Reading an antibody interface with a bacterial lipoprotein

The surface this antibody covers combines a loop, neighbouring strands and parts of helices, with hydrophobic side chains set among charged ones. It belongs to a lipoprotein from Alphaproteobacteria, and the sequence shown may be one domain of that protein.

Target: MADAASAAGAQMPEAGDEAPFDPKYQGIETRLLDGDLVSFNVRMRGARTGEDVSRYAECAAAQYTLIRGYGFARHVRTKVAETGGLWQADAVYTISESLPKGFKTIDAEVTTAACVESGIPTV

Starting antibody Fv: VH: QVQLVQSGAEVKKPGASVKVSCKASGYNFNDYWIEWVRQAPRQGLEWMGEILPSRGKTRLNQKFKDRVTMTRDTSTSTVYMELSSLRSEDTAVYYCARDGLGIDAAYWGQGTLVTVSS VL: DIVMTQTPLSLSVTPGQPASISCRSSQSVVDEGGVTQLYWYLHKPGQPPQLLIYEMSNRLSGVPDRFSGSGSGTDFTLKISRVEAEDVGVYYCMQADELPATFGGGTKVEIK

In silico complex, binder last:
Amino acid sequence: MADAASAAGAQMPEAGDEAPFDPKYQGIETRLLDGDLVSFNVRMRGARTGEDVSRYAECAAAQYTLIRGYGFARHVRTKVAETGGLWQADAVYTISESLPKGFKTIDAEVTTAACVESGIPTV
Amino acid sequence: QVQLVQSGAEVKKPGASVKVSCKASGYNFNDYWIEWVRQAPRQGLEWMGEILPSRGKTRLNQKFKDRVTMTRDTSTSTVYMELSSLRSEDTAVYYCARDGLGIDAAYWGQGTLVTVSS
Amino acid sequence: DIVMTQTPLSLSVTPGQPASISCRSSQSVVDEGGVTQLYWYLHKPGQPPQLLIYEMSNRLSGVPDRFSGSGSGTDFTLKISRVEAEDVGVYYCMQADELPATFGGGTKVEIK
């Protein structure tokens, strides 16, 4: 699955310059697109790299998949942007009743549980 | 930080089986599929299949379905690929990767050479 | 299975000169979100495969800008604008639209 480069829009700082990780999750906007596609737009502050905000979007997608009564979703793409300390991700997943035929499927129950354990909101 | 460390090289006779391990660290093991890819000498790369450690769910390349078993041990954060009924054409370097065909594919194991010879 | 056909099988390139590698898929590899699931790898002996280009045309962070990917339909191209000694190895295209993932046969790039 090729979503990681889109998720990793910023380089991690060098070890001597790292701040403590203190994420501030600032909301999830869900939009239905054509077909089985769903867009998740999330915002956060305090991300270390684009991977943190991409994970936030993944948590939203996993929970939404469960809300729809489904077990798996396929990651399509994530676009990350950062402006003035505000990180945004626009992630697109295929969310449908059938198991996706391609790579980058997430297990919605497992992913949601991991998100909760990590303190990442899913709604 | 993310590391995948594979078991060492093996020499096997035709008809035997081999089990390659891949120990993961530095991330939430259960959250990510692990891919297996091999590369034979003078041949290309070949995807063998994938496993999701949390459920032990696998999706296998049908070419290998009868001969490949993928398992995991969540207590040691380790996945295994076992290839049975070995033939000389199975001589290859076997790789594990976390999302190994995706952008985070910088997280590959170091490779395990399996040599099948009489 | 989606068949990926790569040409040429090998290239011998004078340092500093361009190289171009073609890849053709037996069917579309565009997913339902409109993303072309076509990837380019460089494999050097003794190292794991290295991803260069994802989703047809996006360069992975840290990959030199002399590498570019393009294509449409079922025809894809990797270009190296100026080949350097570190670019030697076997290049593979790969589709990840459908299981199983399938690779092209590889293109060996050597320095003259």

All structures are models, and binding effects are predicted from them rather than measured. Binder residues are marked VH (heavy chain) or VL (light chain), and numbering runs sequentially along each chain. Each variant is made from the running best, initially the starting design, and compared with it.

1. Is VL V35I a predicted gain, loss or wash? A loss. The valine in CDR-L1 rests against target V76, while the isoleucine variant has no reliable pose. The site may lack room for an extra carbon, but no contacts confirm this. Valine stays.

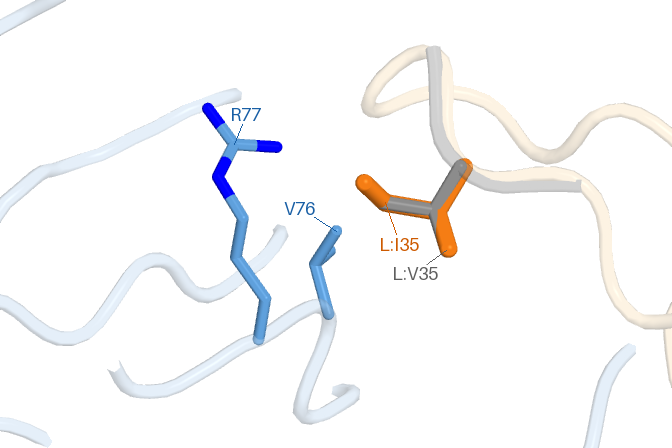
VL V35I laid onto the earlier pose near target V76 and R77, with the old side chain gray, the new one orange and target residues blue. Only one of the repeated predictions is pictured each time, with dashes for its possible hydrogen bonds; the text follows the consensus of the predictions, so the two can differ.

2. Is the VL A96Y variant predicted to bind more strongly than the running best? No, far more weakly. This CDR-L3 alanine lies against target F103, and its backbone hydrogen-bonds to target R74. The variant cannot be placed with confidence, so crowding by the tyrosine ring is only a plausible explanation. Alanine is kept.

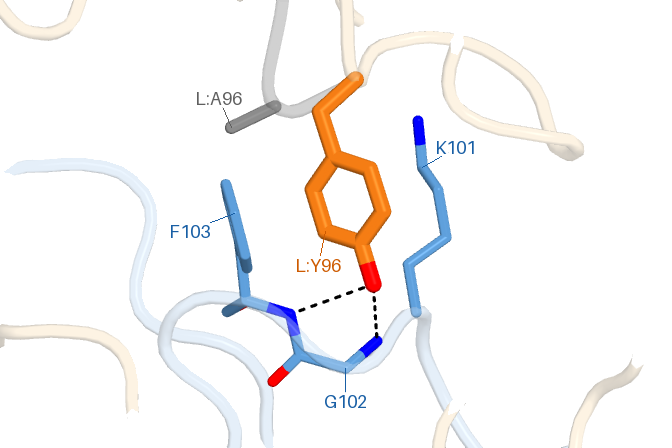
VL A96Y beside target K101, G102 and F103.

3. Does the modelled antibody bind better with VH D31V? Yes, better. In CDR-H1, a salt bridge to target R55 gives way to light contact with target V110, T111 and A114. The pose shifts, VH Y32 gains a hydrogen bond to target E58, and VH K57 leaves target F72. Valine may suit this largely nonpolar helical patch, though the shift could matter as much. This becomes the running best.

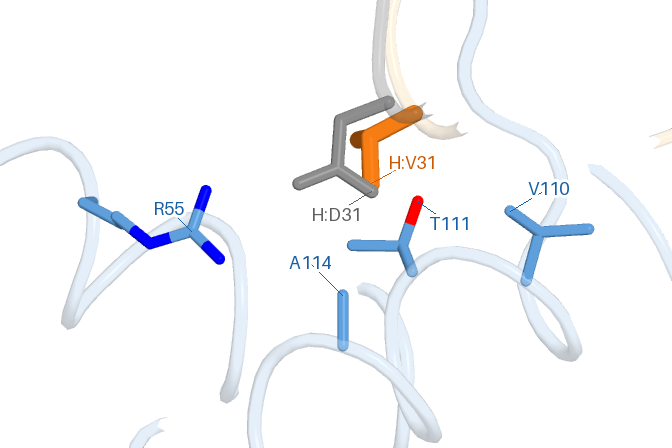
VH D31V with target R55, V110, T111 and A114.

4. Should we expect VH V31Y, R55S and L101I together to boost binding? No, expect a steep decline. Beforehand, VH V31 grazes the helical patch, VH L101 grazes target E51 and E58, and VH R55 touches target V110 while forming salt bridges with target D107 and E109. No dependable pose emerges afterwards, and no single replacement can be blamed. All three are dropped.

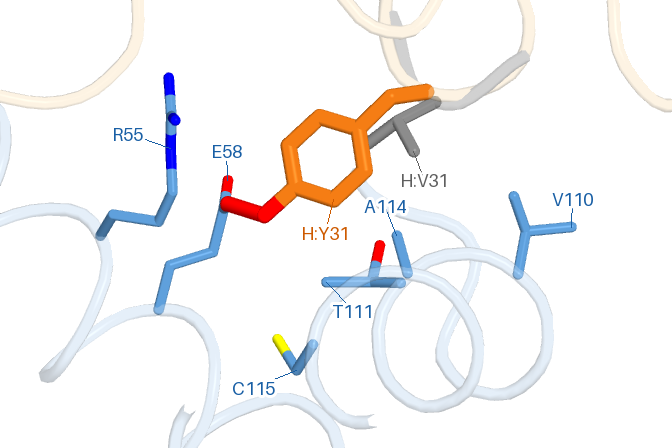
VH V31Y near target R55, E58, V110, T111 and A114.

5. A quick check on VH Y32K: gain, loss or wash? A predicted gain. The CDR-H1 tyrosine hydrogen-bonds to target R55 and E58, whereas lysine only brushes that glutamate. As the pose shifts, VH V31 settles against target V110 and VL L99 against target G102. This packing, with a positive charge near an acid, may outweigh the lost bonds. Lysine is carried forward.

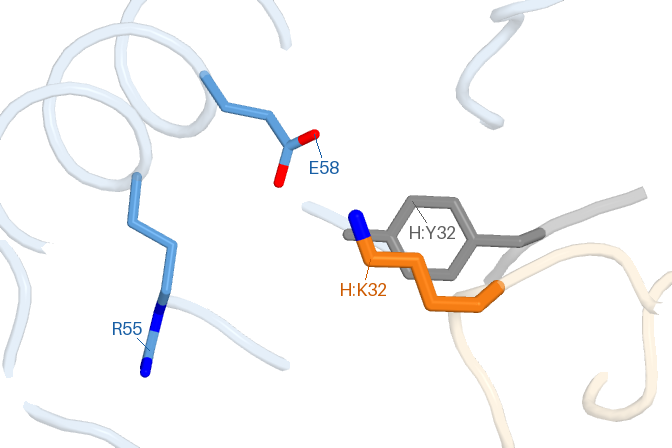
VH Y32K with target R55 and E58.

6. Is the variant with VH K57I, VH L101V and VL G33F a stronger binder than the running best? Yes, it is predicted to be stronger. In CDR-H2, VH I57 packs against target L99, which lysine scarcely reaches. In CDR-H3, VH residue 101 moves from target F103 to target S54, R55 and E58. VL F33 covers target L37, R74, V76 and T94, where glycine offers little contact. The pose shifts too: among other changes, VH R98 gains a salt bridge to target E51 and VH R55 loses one to target E109. Fuller hydrophobic packing probably helps, but the credit cannot be divided. All three enter the running best.

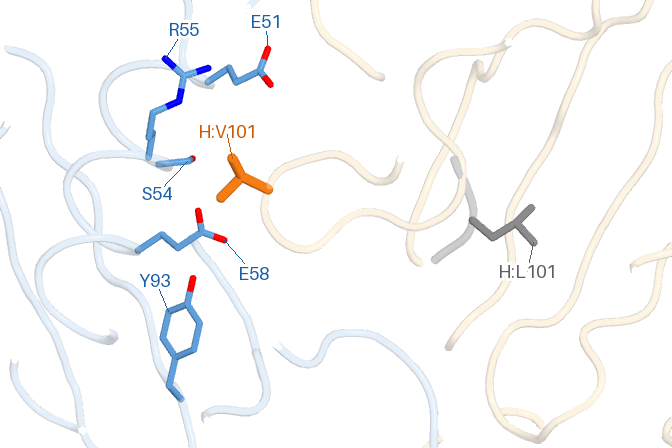
VH L101V, with the old binder laid onto the new pose, near target E51, S54, R55, E58 and Y93.

7. Does the antibody bind better with VH Y27R? No, predicted binding is about the same. The CDR-H1 tyrosine has no steady target contact, and arginine only skims target E117 and S118, perhaps too loosely to matter. The VH R98 salt bridge is also lost. Tyrosine remains.

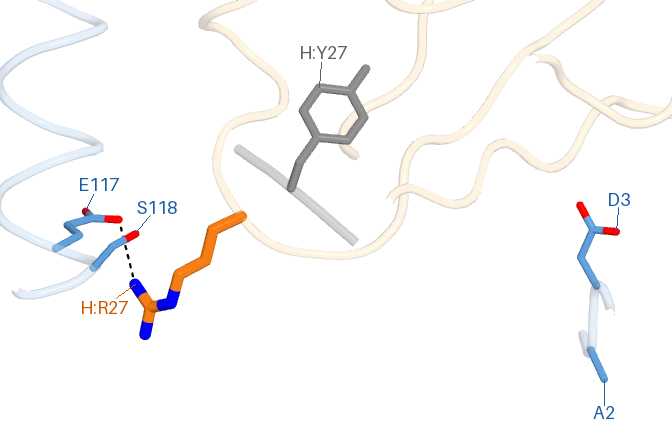
VH Y27R with target A2, D3, E117 and S118.

8. Should we expect VH D104V to boost binding? Yes, a boost is predicted. The CDR-H3 aspartate touches target F103 and forms a salt bridge with target K104; valine packs against both. VL D31 and F33 lose contacts with target R74, and VL Q37 loses a hydrogen bond to target K104. A nonpolar neighbour for the phenyl ring and the lysine's carbon chain seems worth these losses. Valine joins the running best.

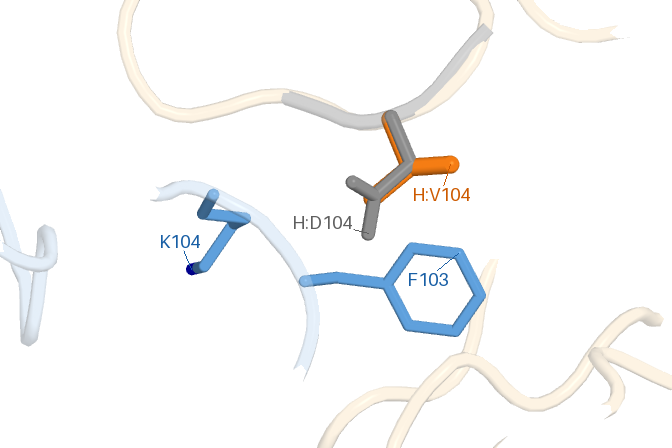
VH D104V beside target F103 and K104.

9. Is VH G102A a gain, loss or wash? A computed wash. The CDR-H3 glycine's backbone hydrogen bond to target K104 is exchanged for alanine's contact with target H75, and VL V35 comes off target V76. These changes may cancel out. Glycine stays.

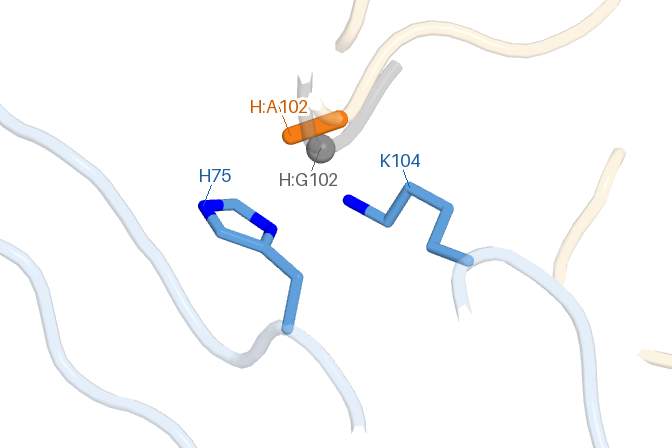
VH G102A with target H75 and K104.

10. Is the VL S61N variant a stronger binder than the running best? No, the two are predicted to be equivalent. Both polar side chains rest on target T49 from CDR-L2, so asparagine appears to add nothing. Serine is retained.

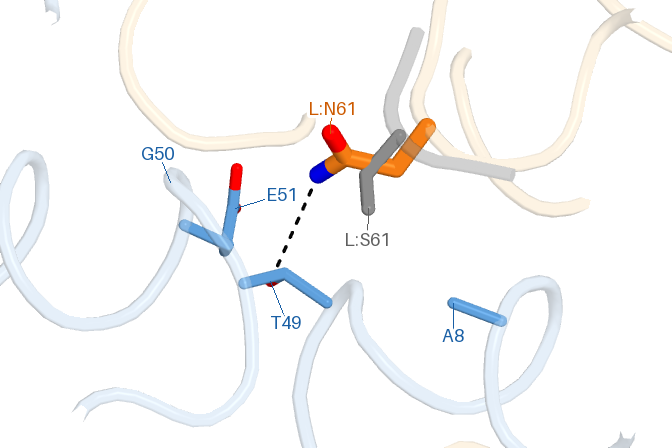
VL S61N near target A8, T49, G50 and E51.

11. Does the modelled antibody bind better with VH R55M? No, about the same. This CDR-H2 position gives up a salt bridge to target D107 and leans on target F72 instead, apparently an even trade. Arginine stays.

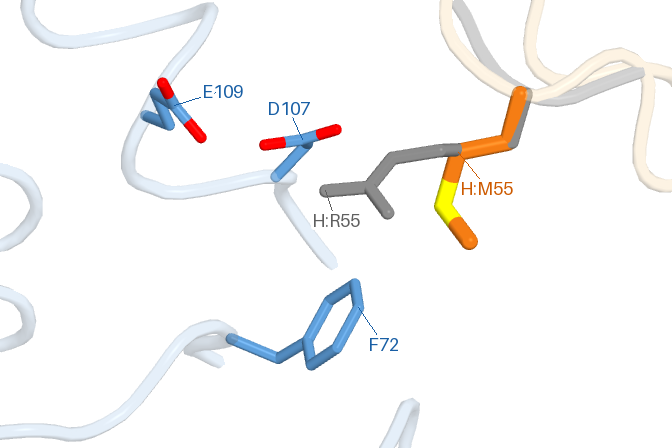
VH R55M with target F72, D107 and E109.

12. Should we expect VH E35Y to boost binding? No, expect no change. Tyrosine packs against target F103, which the glutamate hardly reaches, but VH W47 and E50 lose their contacts with that ring. Elsewhere, new packing on target F72 and E51 accompanies loss of the VH R98 salt bridge. Contact seems merely redistributed, and the replacement is left out.

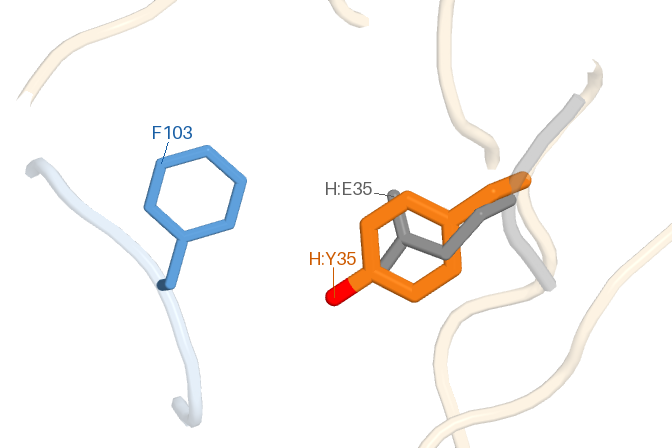
VH E35Y beside target F103.

13. What about VH W33V: gain, loss or wash? A predicted wash. The CDR-H1 tryptophan lies on target L99 and hydrogen-bonds to target T105, while valine just grazes that threonine. A shifted pose may compensate, adding packing on target D107, F72 and R77, although VH N28 loses its hydrogen bond to target E117. Tryptophan is kept.

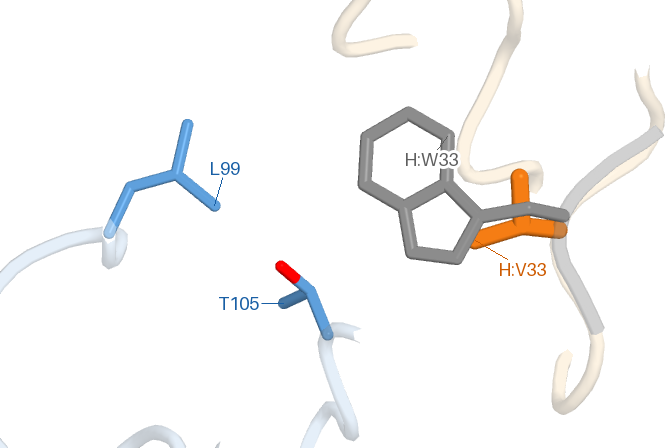
VH W33V with target L99 and T105.

14. Is the VH N30L variant predicted to be stronger than the running best? No, equivalent. Either residue in this CDR-H1 position makes only glancing contact with target V110, so leucine probably buries little extra surface. Asparagine remains.

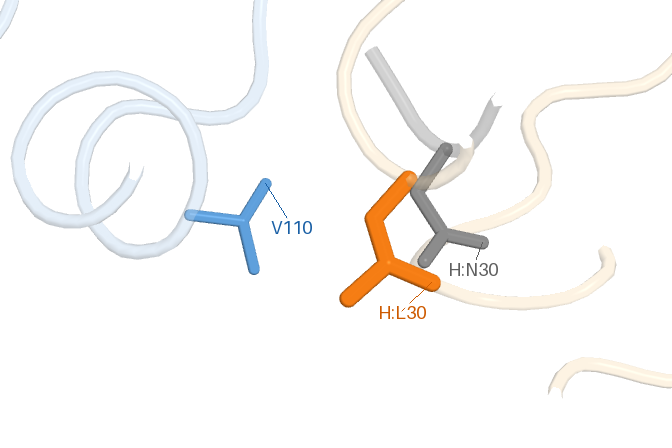
VH N30L near target V110.

15. Does the antibody bind better with VH G102L? No, predicted binding is far worse. Leucine keeps glycine's backbone hydrogen bond to target K104 and adds contacts with target S54, H75 and T78. The VH R98 salt bridge and VL V35 packing disappear, but each is also lost in variants that fare no worse than the running best. More plausibly, a space that accepts alanine is strained by leucine. Glycine stays.

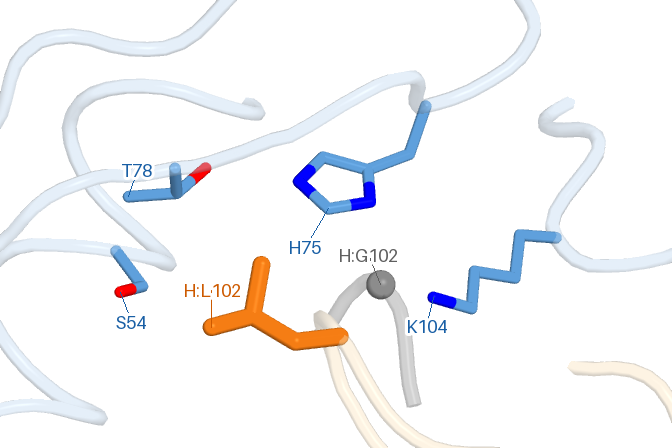
VH G102L with target S54, H75, T78 and K104.

16. Should we expect VH R55L to boost binding? No, expect no change. Like methionine, leucine trades the salt bridge with target D107 for contact with target F72, and here VL V35 also leaves target V76. The position seems to accept either chemistry. The running best is unchanged.

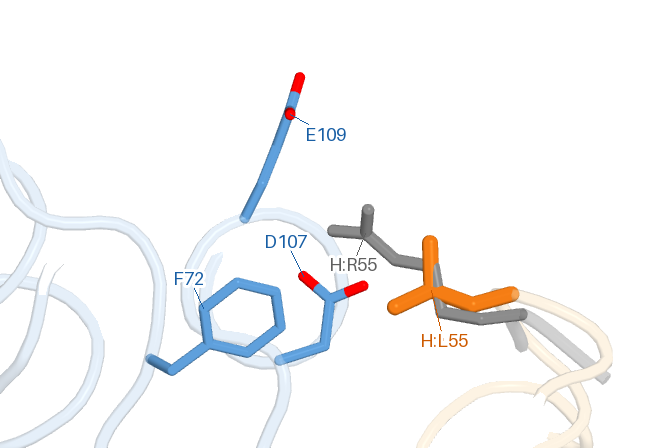
VH R55L with target F72, D107 and E109.

The best design overall is variant 8, which carries VH D31V, Y32K, K57I, L101V and D104V, plus VL G33F. Its interface is modelled with confidence, and its predicted binding is far better than the starting design's.

Its sequence: VH: QVQLVQSGAEVKKPGASVKVSCKASGYNFNVKWIEWVRQAPRQGLEWMGEILPSRGITRLNQKFKDRVTMTRDTSTSTVYMELSSLRSEDTAVYYCARDGVGIVAAYWGQGTLVTVSS VL: DIVMTQTPLSLSVTPGQPASISCRSSQSVVDEFGVTQLYWYLHKPGQPPQLLIYEMSNRLSGVPDRFSGSGSGTDFTLKISRVEAEDVGVYYCMQADELPATFGGGTKVEIK

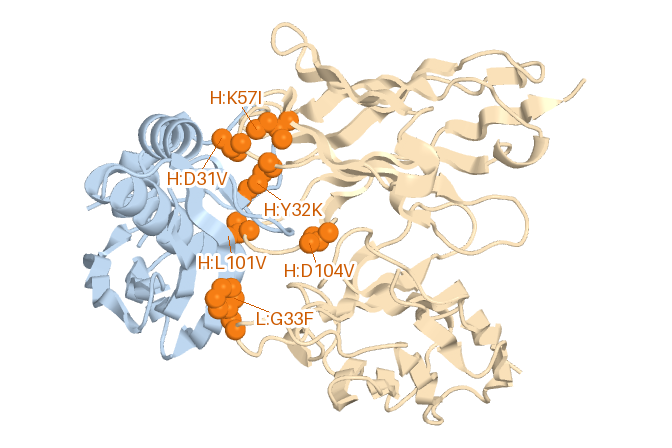
The final complex, with the target pale blue, the binder pale orange and side chains that differ from the start as orange spheres.

The predictions favor a binder that surrounds target F103, here with VH W47, E50 and V104 and VL A96, L99 and A101. Valine is preferred to aspartate at VH 104, while VL E55 supplies a salt bridge to target K104 and VH R59 hydrogen-bonds to the target loop's backbone. Against the helices, they favor a compact hydrophobic residue at VH 31 beside target V110, and lysine at VH 32, which pairs with target E58 in the final model. Hydrophobic VH I57, VH V101 and VL F33 are favored as a set, while VH 55 can be arginine, methionine or leucine.

The predictions mainly disfavor added bulk at a few positions: VH 102 does best as glycine or alanine, VL 96 as alanine rather than tyrosine, and VL 35 as valine rather than isoleucine. They also weigh against combining VH V31Y, R55S and L101I.